The target is an HD-GYP domain-containing protein from Deinococcus.

Target sequence: MHDITLWPSVGGVLEACGREHALDVAHLARWAAPALGIDPEVAYVAGLLHDVGKISVPVDILGAERALSASEWTLVRAHPVEGEGLIRKWWPDAPLAVLHAVRHHHERLDGQGYPDQLRSLPDLTALIAAADVYVALREARPYRVSRSVQESAEILRGEPLPAHVISAVLDAVVPCSASRVV

Starting minibinder: SAQVQRVKRKVKRLLVHARVFLIVLIQFNQANPAQIRELRRIIAEGDRLYAAIDRKSGPTARREYQNVLRQYRRYHVRMMAQYREQDRRANQ

In silico complex, binder last:
């Protein structure tokens, strides 16, 4: 697997856009990937890079300690498309599966996601979507306290994502070793 | 004070974001020399604020942060609009 994290601007963008979150998603996706027949290093890279498009979001919106307005959410929702574009510039030969996952990690099976309102997802894309939701639920945020493992799992099971992918993610976080969970 | 330290963290976040944005603009040739100089001036203003911020009152630090933020936010919006337009043309 190509280690794109060695490129200077990639590391900088990760730092600006939430490096800890990106690493947490990358590790969870890597951990869950074998159950889905996905190369763990492909899953890691897709997880690491999924939010790089947030460099396109105004810095005060990214760092807001308040609820975002509808218009501010519209700006945030551009990050999958902008991230796909940035990765194509950094890595012209990026695997199409990674590009798809980055562009579509906010799509859901009910067609209510973004940017393209897809109703079906390849397993890698669904894996990144599910890991992103779970990791975000576990994080403390300015306007939301962190949730327990059990509460986060319950919420994730309700997401309109493929059940077999949700199961793979949850199996990776249910401890046979608690130290695996970031 | 706690108020000043909160503003200091916001100034630091702005400076990280702006420097990274500058690197991306240069790497992909998305800004002309005048546009690069404009961003460098904004970063320099933010750097001066960061260096002096512990000696400022909370209200003063907040006002100066908001001024740097306004300049950077306007710059960032303009440059993203420019980038998106160039990207659309390249993909036609």
């Amino acid at each position: 697997m190509h280690d794109i994290t060695l490129w200077p601007s990639v590391g900088g963008v990760l730092e600006a856009c939430g490096r800890e979150h990106a690493l947490d998603v990358a590790h969870l996706a890597r951990w869950a990937a074998p159950a889905l027949g996905i190369d763990p290093e492909v899953a890691y890279v897709a997880g690491l890079l999924h939010d790089v498009g947030k460099i396109s979001v105004p810095v005060d919106i990214l760092g807001a300690e308040r609820a975002l307005s509808a218009s501010e959410w519209t700006l945030v929702r551009a990050h999958p498309v902008e991230g796909e574009g940035l990765i194509r510039k950094w890595w012209p030969d990026a695997p199409l599966a990674v590009l798809h996952a980055v562009r579509h990690h906010h799509e859901r099976l009910d067609g209510q996601g973004y940017p393209d309102q897809l109703r079906s997802l390849p397993d890698l894309t669904a894996l990144i979507a599910a890991a992103d939701v779970y990791v975000a639920l576990r994080e403390a945020r300015p306007y939301r306290v962190s949730r327990s493992v059990q509460e986060s799992a319950e919420i994730l099971r309700g997401e309109p994502l493929p059940a077999h992918v949700i199961s793979a993610v949850l199996d990776a976080v249910v401890p046979c070793s608690a130290s695996r969970v970031v | 004070s706690a108020q000043v330290q909160r503003v200091k963290r916001k100034v630091k976040r702005l400076l990280v974001h702006a420097r990274v944005f500058l690197i991306v603009l240069i790497q992909f040739n998305q800004a002309n020399p005048a546009q690069i100089r404009e961003l460098r001036r904004i970063i320099a203003e933010g750097d001066r604020l960061y260096a002096a911020i512990d000696r400022k009152s909370g209200p003063t630090a907040r006002r100066e942060y908001q001024n740097v933020l306004r300049q950077y936010r306007r710059y960032h919006v303009r440059m993203m609009a420019q980038y998106r337009e160039q990207d659309r043309r390249a993909n036609q």

All structures and effects on binding here are a prediction model's presumably reasonable guesses, and none has been measured.

Q: What does Q27I, in the binder's first helix, do to the starting design?

A: The variant ranks far lower. Q27 makes a hydrogen bond to the target's S9, and with isoleucine in its place the model cannot position the binder with confidence. A hydrocarbon side chain cannot make that bond, which may explain the drop. The starting sequence remains the working design.

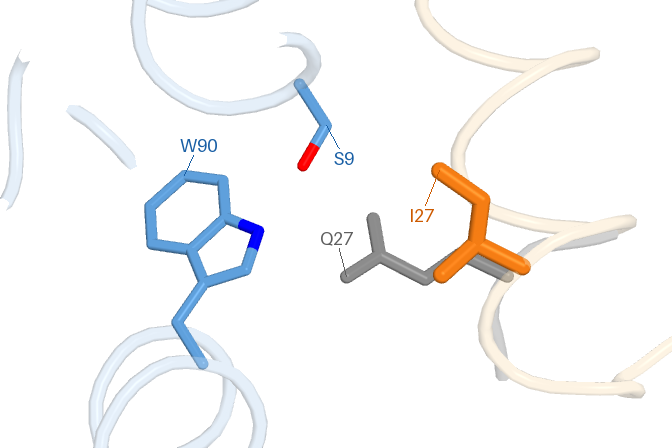
Q27I laid onto the earlier design's pose, with the old side chain in gray, the new one in orange and target residues S9 and W90 in blue. Each close-up shows one of several predicted models, with close polar atoms joined by dashes; the text goes by what most predictions agree on, which may be fewer bonds.

Q: How does V24L, in the same helix, fare?

A: It ranks far higher and becomes the working design. Valine only grazes the target's V13 and L86, whereas leucine settles against V13, I55 and W90. One extra carbon seems to provide the reach needed to fill this hydrophobic patch. The binder's V16 also picks up a contact with target E15.

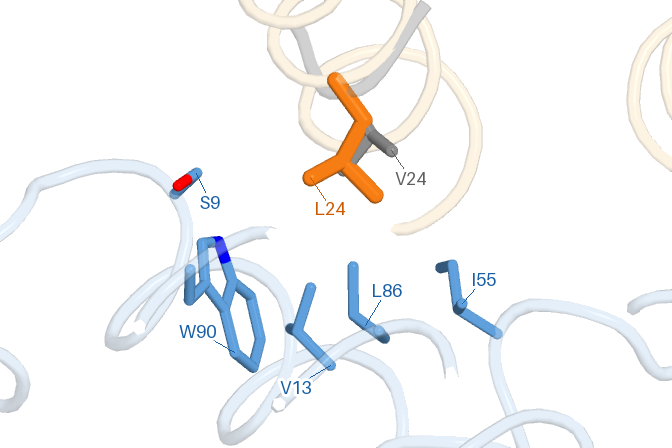
V24L among target residues S9, V13, I55, L86 and W90.

Q: What about L69Y, over in the binder's third helix?

A: This swap ranks lower, so leucine stays. L69 rests against the target's D60. Tyrosine keeps that contact, adds a hydrogen bond to D60 and reaches target V59, but the binder's R73 stops packing against D60. The larger ring may be making its contacts at a neighbour's expense.

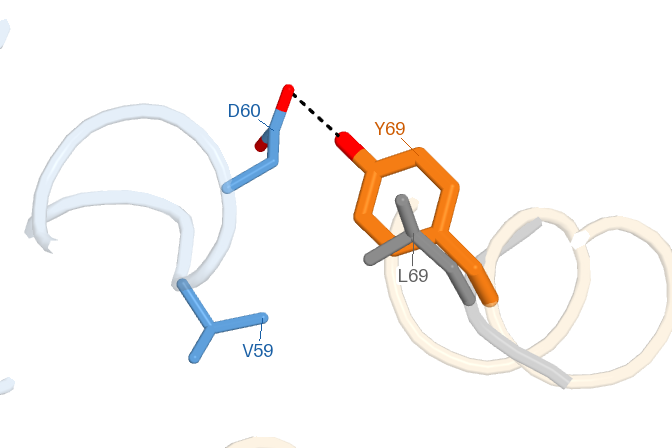
L69Y beside target residues V59 and D60.

Q: What happens when L24F puts an aromatic ring in the first helix?

A: The result ranks far lower, and L24 is kept. Phenylalanine trades leucine's contacts with target V13, I55 and W90 for one with L86. Elsewhere, binder L14 loses target V59, although binder D87 gains a salt bridge to target K89. With valine apparently too short and the rigid ring probably too bulky, the patch seems to select for fit as well as hydrophobicity.

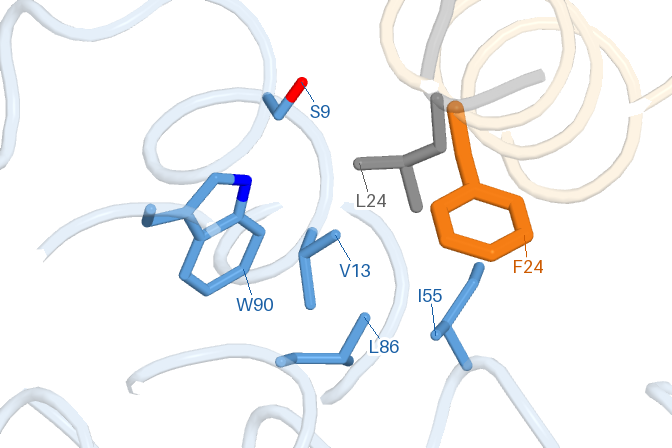
L24F with the target's S9, V13, I55, L86 and W90.

Q: Where does H17V, also in the first helix, land?

A: Far lower than the working design, which keeps its histidine. H17 hydrogen bonds to the backbone of target I55 and V57 while lying against I55 and V59. Valine is shorter and has no polar side-chain atoms to offer that backbone, a plausible reason why no reliable binding arrangement is predicted.

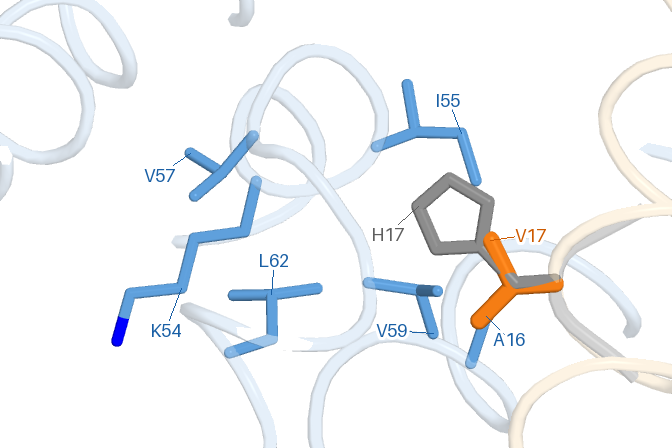
H17V laid onto the earlier design's pose, with target residues including I55, V57 and V59.

Q: How does M80R, which adds a charge to the third helix, compare?

A: It ranks lower and is set aside. Both side chains lean on the target's S56, and arginine adds a hydrogen bond to that residue's backbone. A salt bridge also appears between binder D87 and target K89. These gains do not explain the drop, though drawing a charged group partly out of water could carry a cost.

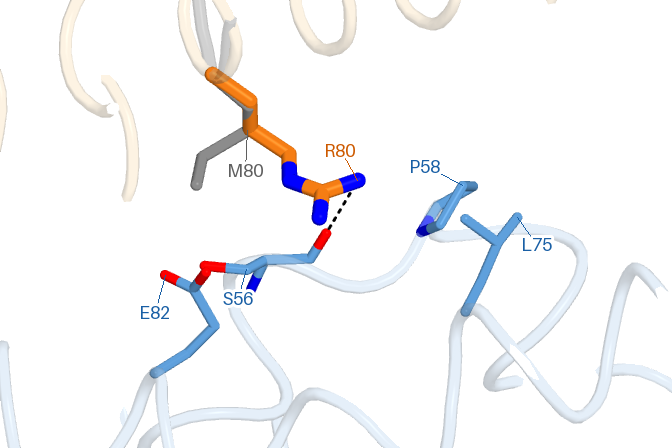
M80R near target residues S56, P58, L75 and E82.

Q: What comes of H76I, one turn away on that helix?

A: The ranking is far lower, so H76 remains. This histidine hydrogen bonds to the backbone of target I55 and nestles against S56, V57 and P58. With isoleucine, the binder docks differently, and the new side chain merely brushes target L6 and S9. The histidine probably helps fix the binder's orientation.

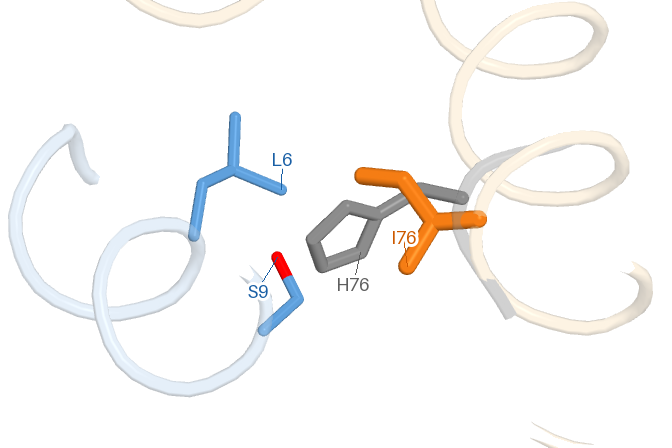
H76I with target residues L6 and S9, the old binder laid onto the new pose.

Q: And H17L, back in the first helix?

A: It too ranks far lower and is dropped. As with valine, the model finds no convincing placement for the binder. Leucine is closer to histidine in size, yet it cannot replace the hydrogen bonds to the backbone of target I55 and V57. Together, the two swaps suggest that hydrophobic bulk alone is not enough here.

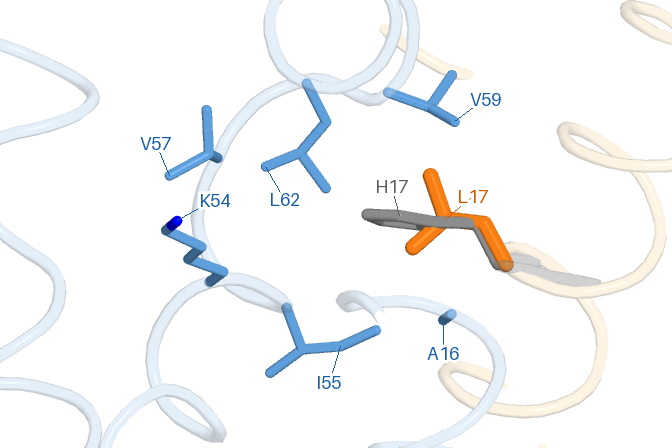
H17L superimposed on the earlier design's pose, near target residues including I55, V57 and V59.

Q: What is the effect of Y83V, in the third helix?

A: This variant ranks higher, and V83 joins L24 in the working design. Tyrosine lies against the target's K89, which valine hardly reaches. However, binder Q30 now hydrogen bonds to K89, and binder D87 packs against it and forms a salt bridge. Removing the ring may give the lysine's charged tip better access to polar partners.

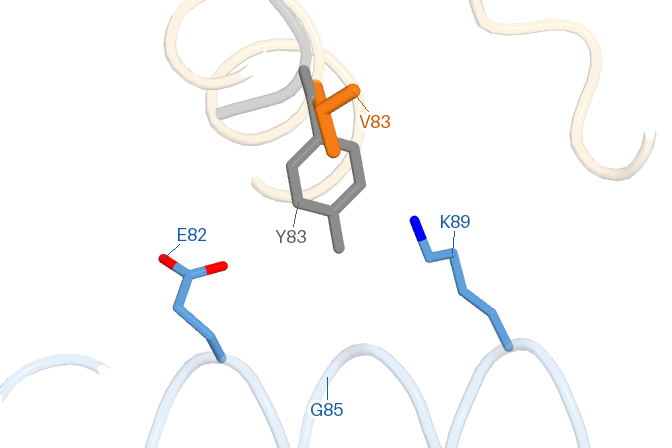
Y83V alongside target residues E82, G85 and K89.

Q: How does the design respond to R73M, in the same helix?

A: It ranks lower, and arginine is retained. R73 contacts target P58 and D60 and forms a salt bridge with the latter. Methionine touches P58 and V59 but has no charge to pair with D60. The missing bridge is a likely cause, though binder L14 also loses target V59, and binder H76 loses target V57.

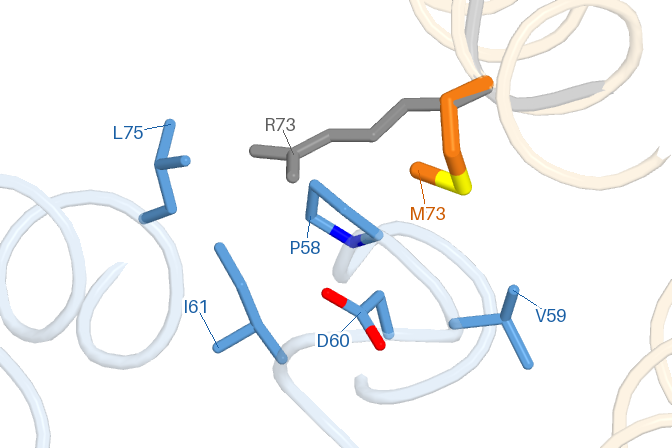
R73M with the target's P58, V59, D60, I61 and L75.

Q: What does R6M do, near the start of the first helix?

A: The ranking is about the same, so the working design is unchanged. R6 only skims the target's E65, and methionine has no lasting contact with the target. Binder V16 also loses its contact with target E15. Position 6 appears too peripheral to matter much.

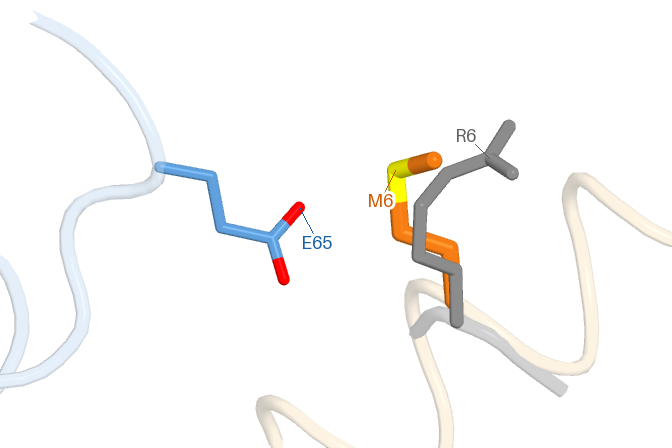
R6M and target residue E65.

Q: What if the swap there is R6K?

A: Again the variant ranks about level, and R6 stays. Lysine turns arginine's glancing contact with target E65 into a salt bridge. Charge pairs at the edge of an interface compete with water, which may be why this one brings no clear benefit.

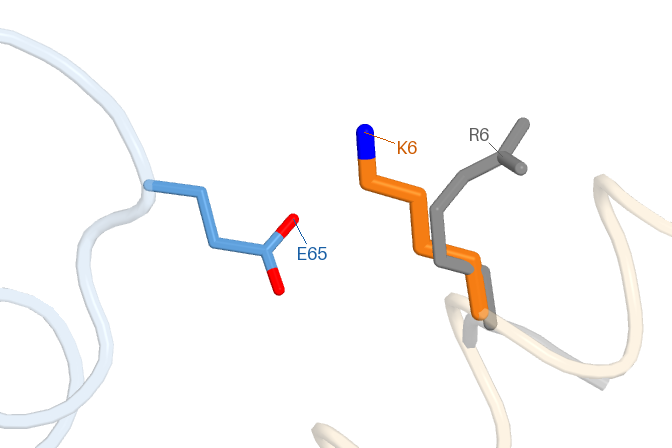
R6K beside the target's E65.

Q: How about R13S, further along the first helix?

A: It makes little difference to the ranking and is not carried forward. Arginine lies across target V59 and G63, while the much shorter serine scarcely meets V59. Binder R73 gains a contact with target I61. Either that compensates, or the packing of R13 contributes little in the first place.

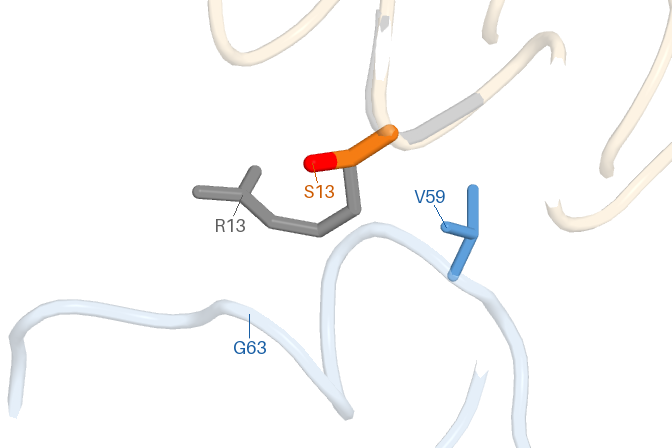
R13S near target residues V59 and G63.

Q: Where does V20A, between the binder's H17 and L24, come out?

A: It ranks higher, and the working design takes on A20. Valine touches target G12, V13 and I55, while alanine keeps just G12 and V13. Losing a contact does not itself explain the gain. Glycine lets another helix approach closely, so a small methyl group may fit better opposite G12, and alanine also suits a helix better than valine does.

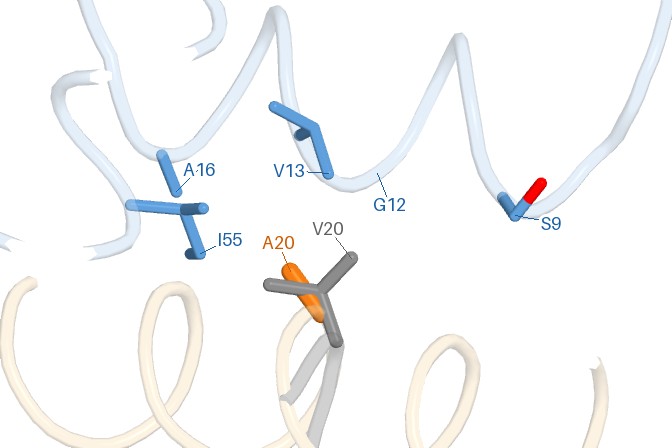
V20A among target residues S9, G12, V13, A16 and I55.

Q: What follows from L69Q, a polar swap in the third helix?

A: The two designs rank about equally, so L69 is kept. Glutamine preserves the packing against target D60 and adds a hydrogen bond to it, while binder H76 picks up target P58. Neither glutamine nor tyrosine lifts the ranking by bonding to D60, suggesting that this bond is worth little from position 69.

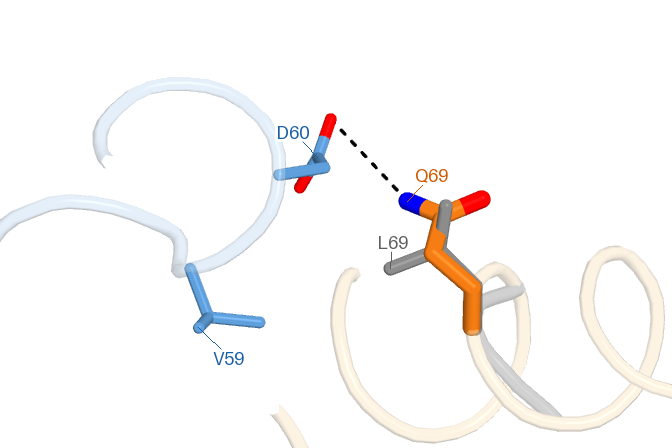
L69Q with the target's V59 and D60.

Q: How does V16K, in the first helix, rank?

A: About the same, and the swap is not adopted. Valine sits against target E15 and A16, and lysine exchanges that packing for a salt bridge with E15. The two ways of meeting this surface seem roughly interchangeable.

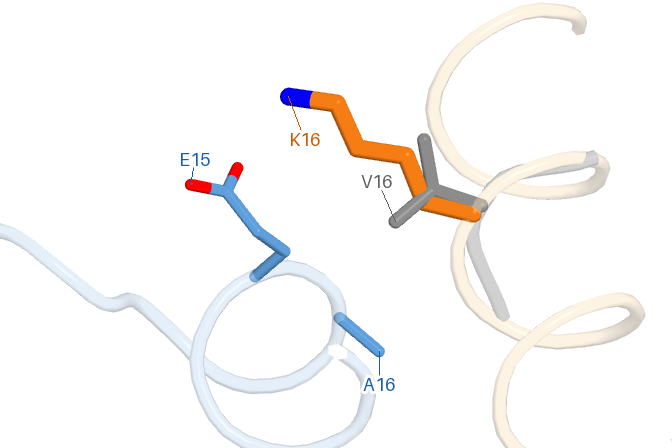
V16K next to target residues E15 and A16.

The best design overall carries V20A, V24L and Y83V. It ranks far higher than the start, and its interface is predicted with confidence.

Final sequence: SAQVQRVKRKVKRLLVHARAFLILLIQFNQANPAQIRELRRIIAEGDRLYAAIDRKSGPTARREYQNVLRQYRRYHVRMMAQVREQDRRANQ

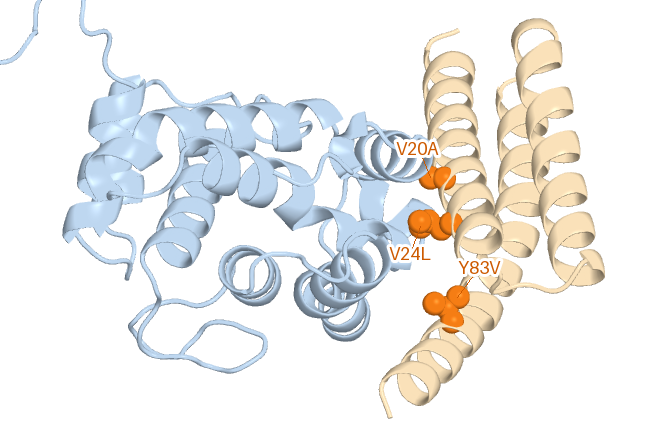
The whole final complex, with the target in pale blue, the binder in pale orange and the side chains that differ from the start as orange spheres.

For this target, the predictions favor a binder with polar anchors on its first and third helices. H17 and H76 hydrogen bond to the target's backbone around I55, Q27 bonds to target S9 and W90 in the final design, and R73 pairs with target D60. Hydrophobic replacements are best avoided, since those tried rank far lower at binder positions 17, 27 and 76, and lower at 73.

Around those anchors, size appears to matter. The preferred binder has leucine at 24 to meet target V13, I55 and W90, with valine and phenylalanine both well behind. It has a small alanine at 20, opposite target G12, and a compact valine at 83, with its Q30 and D87 engaging target K89.

Binder positions 6, 13 and 16 tolerate the swaps tried, and 69 accepts glutamine as well as leucine. The predictions disfavor tyrosine at 69 and arginine in place of M80, even though each adds a hydrogen bond. They favor keeping the anchors and fitting the side chains around them over simply adding contacts.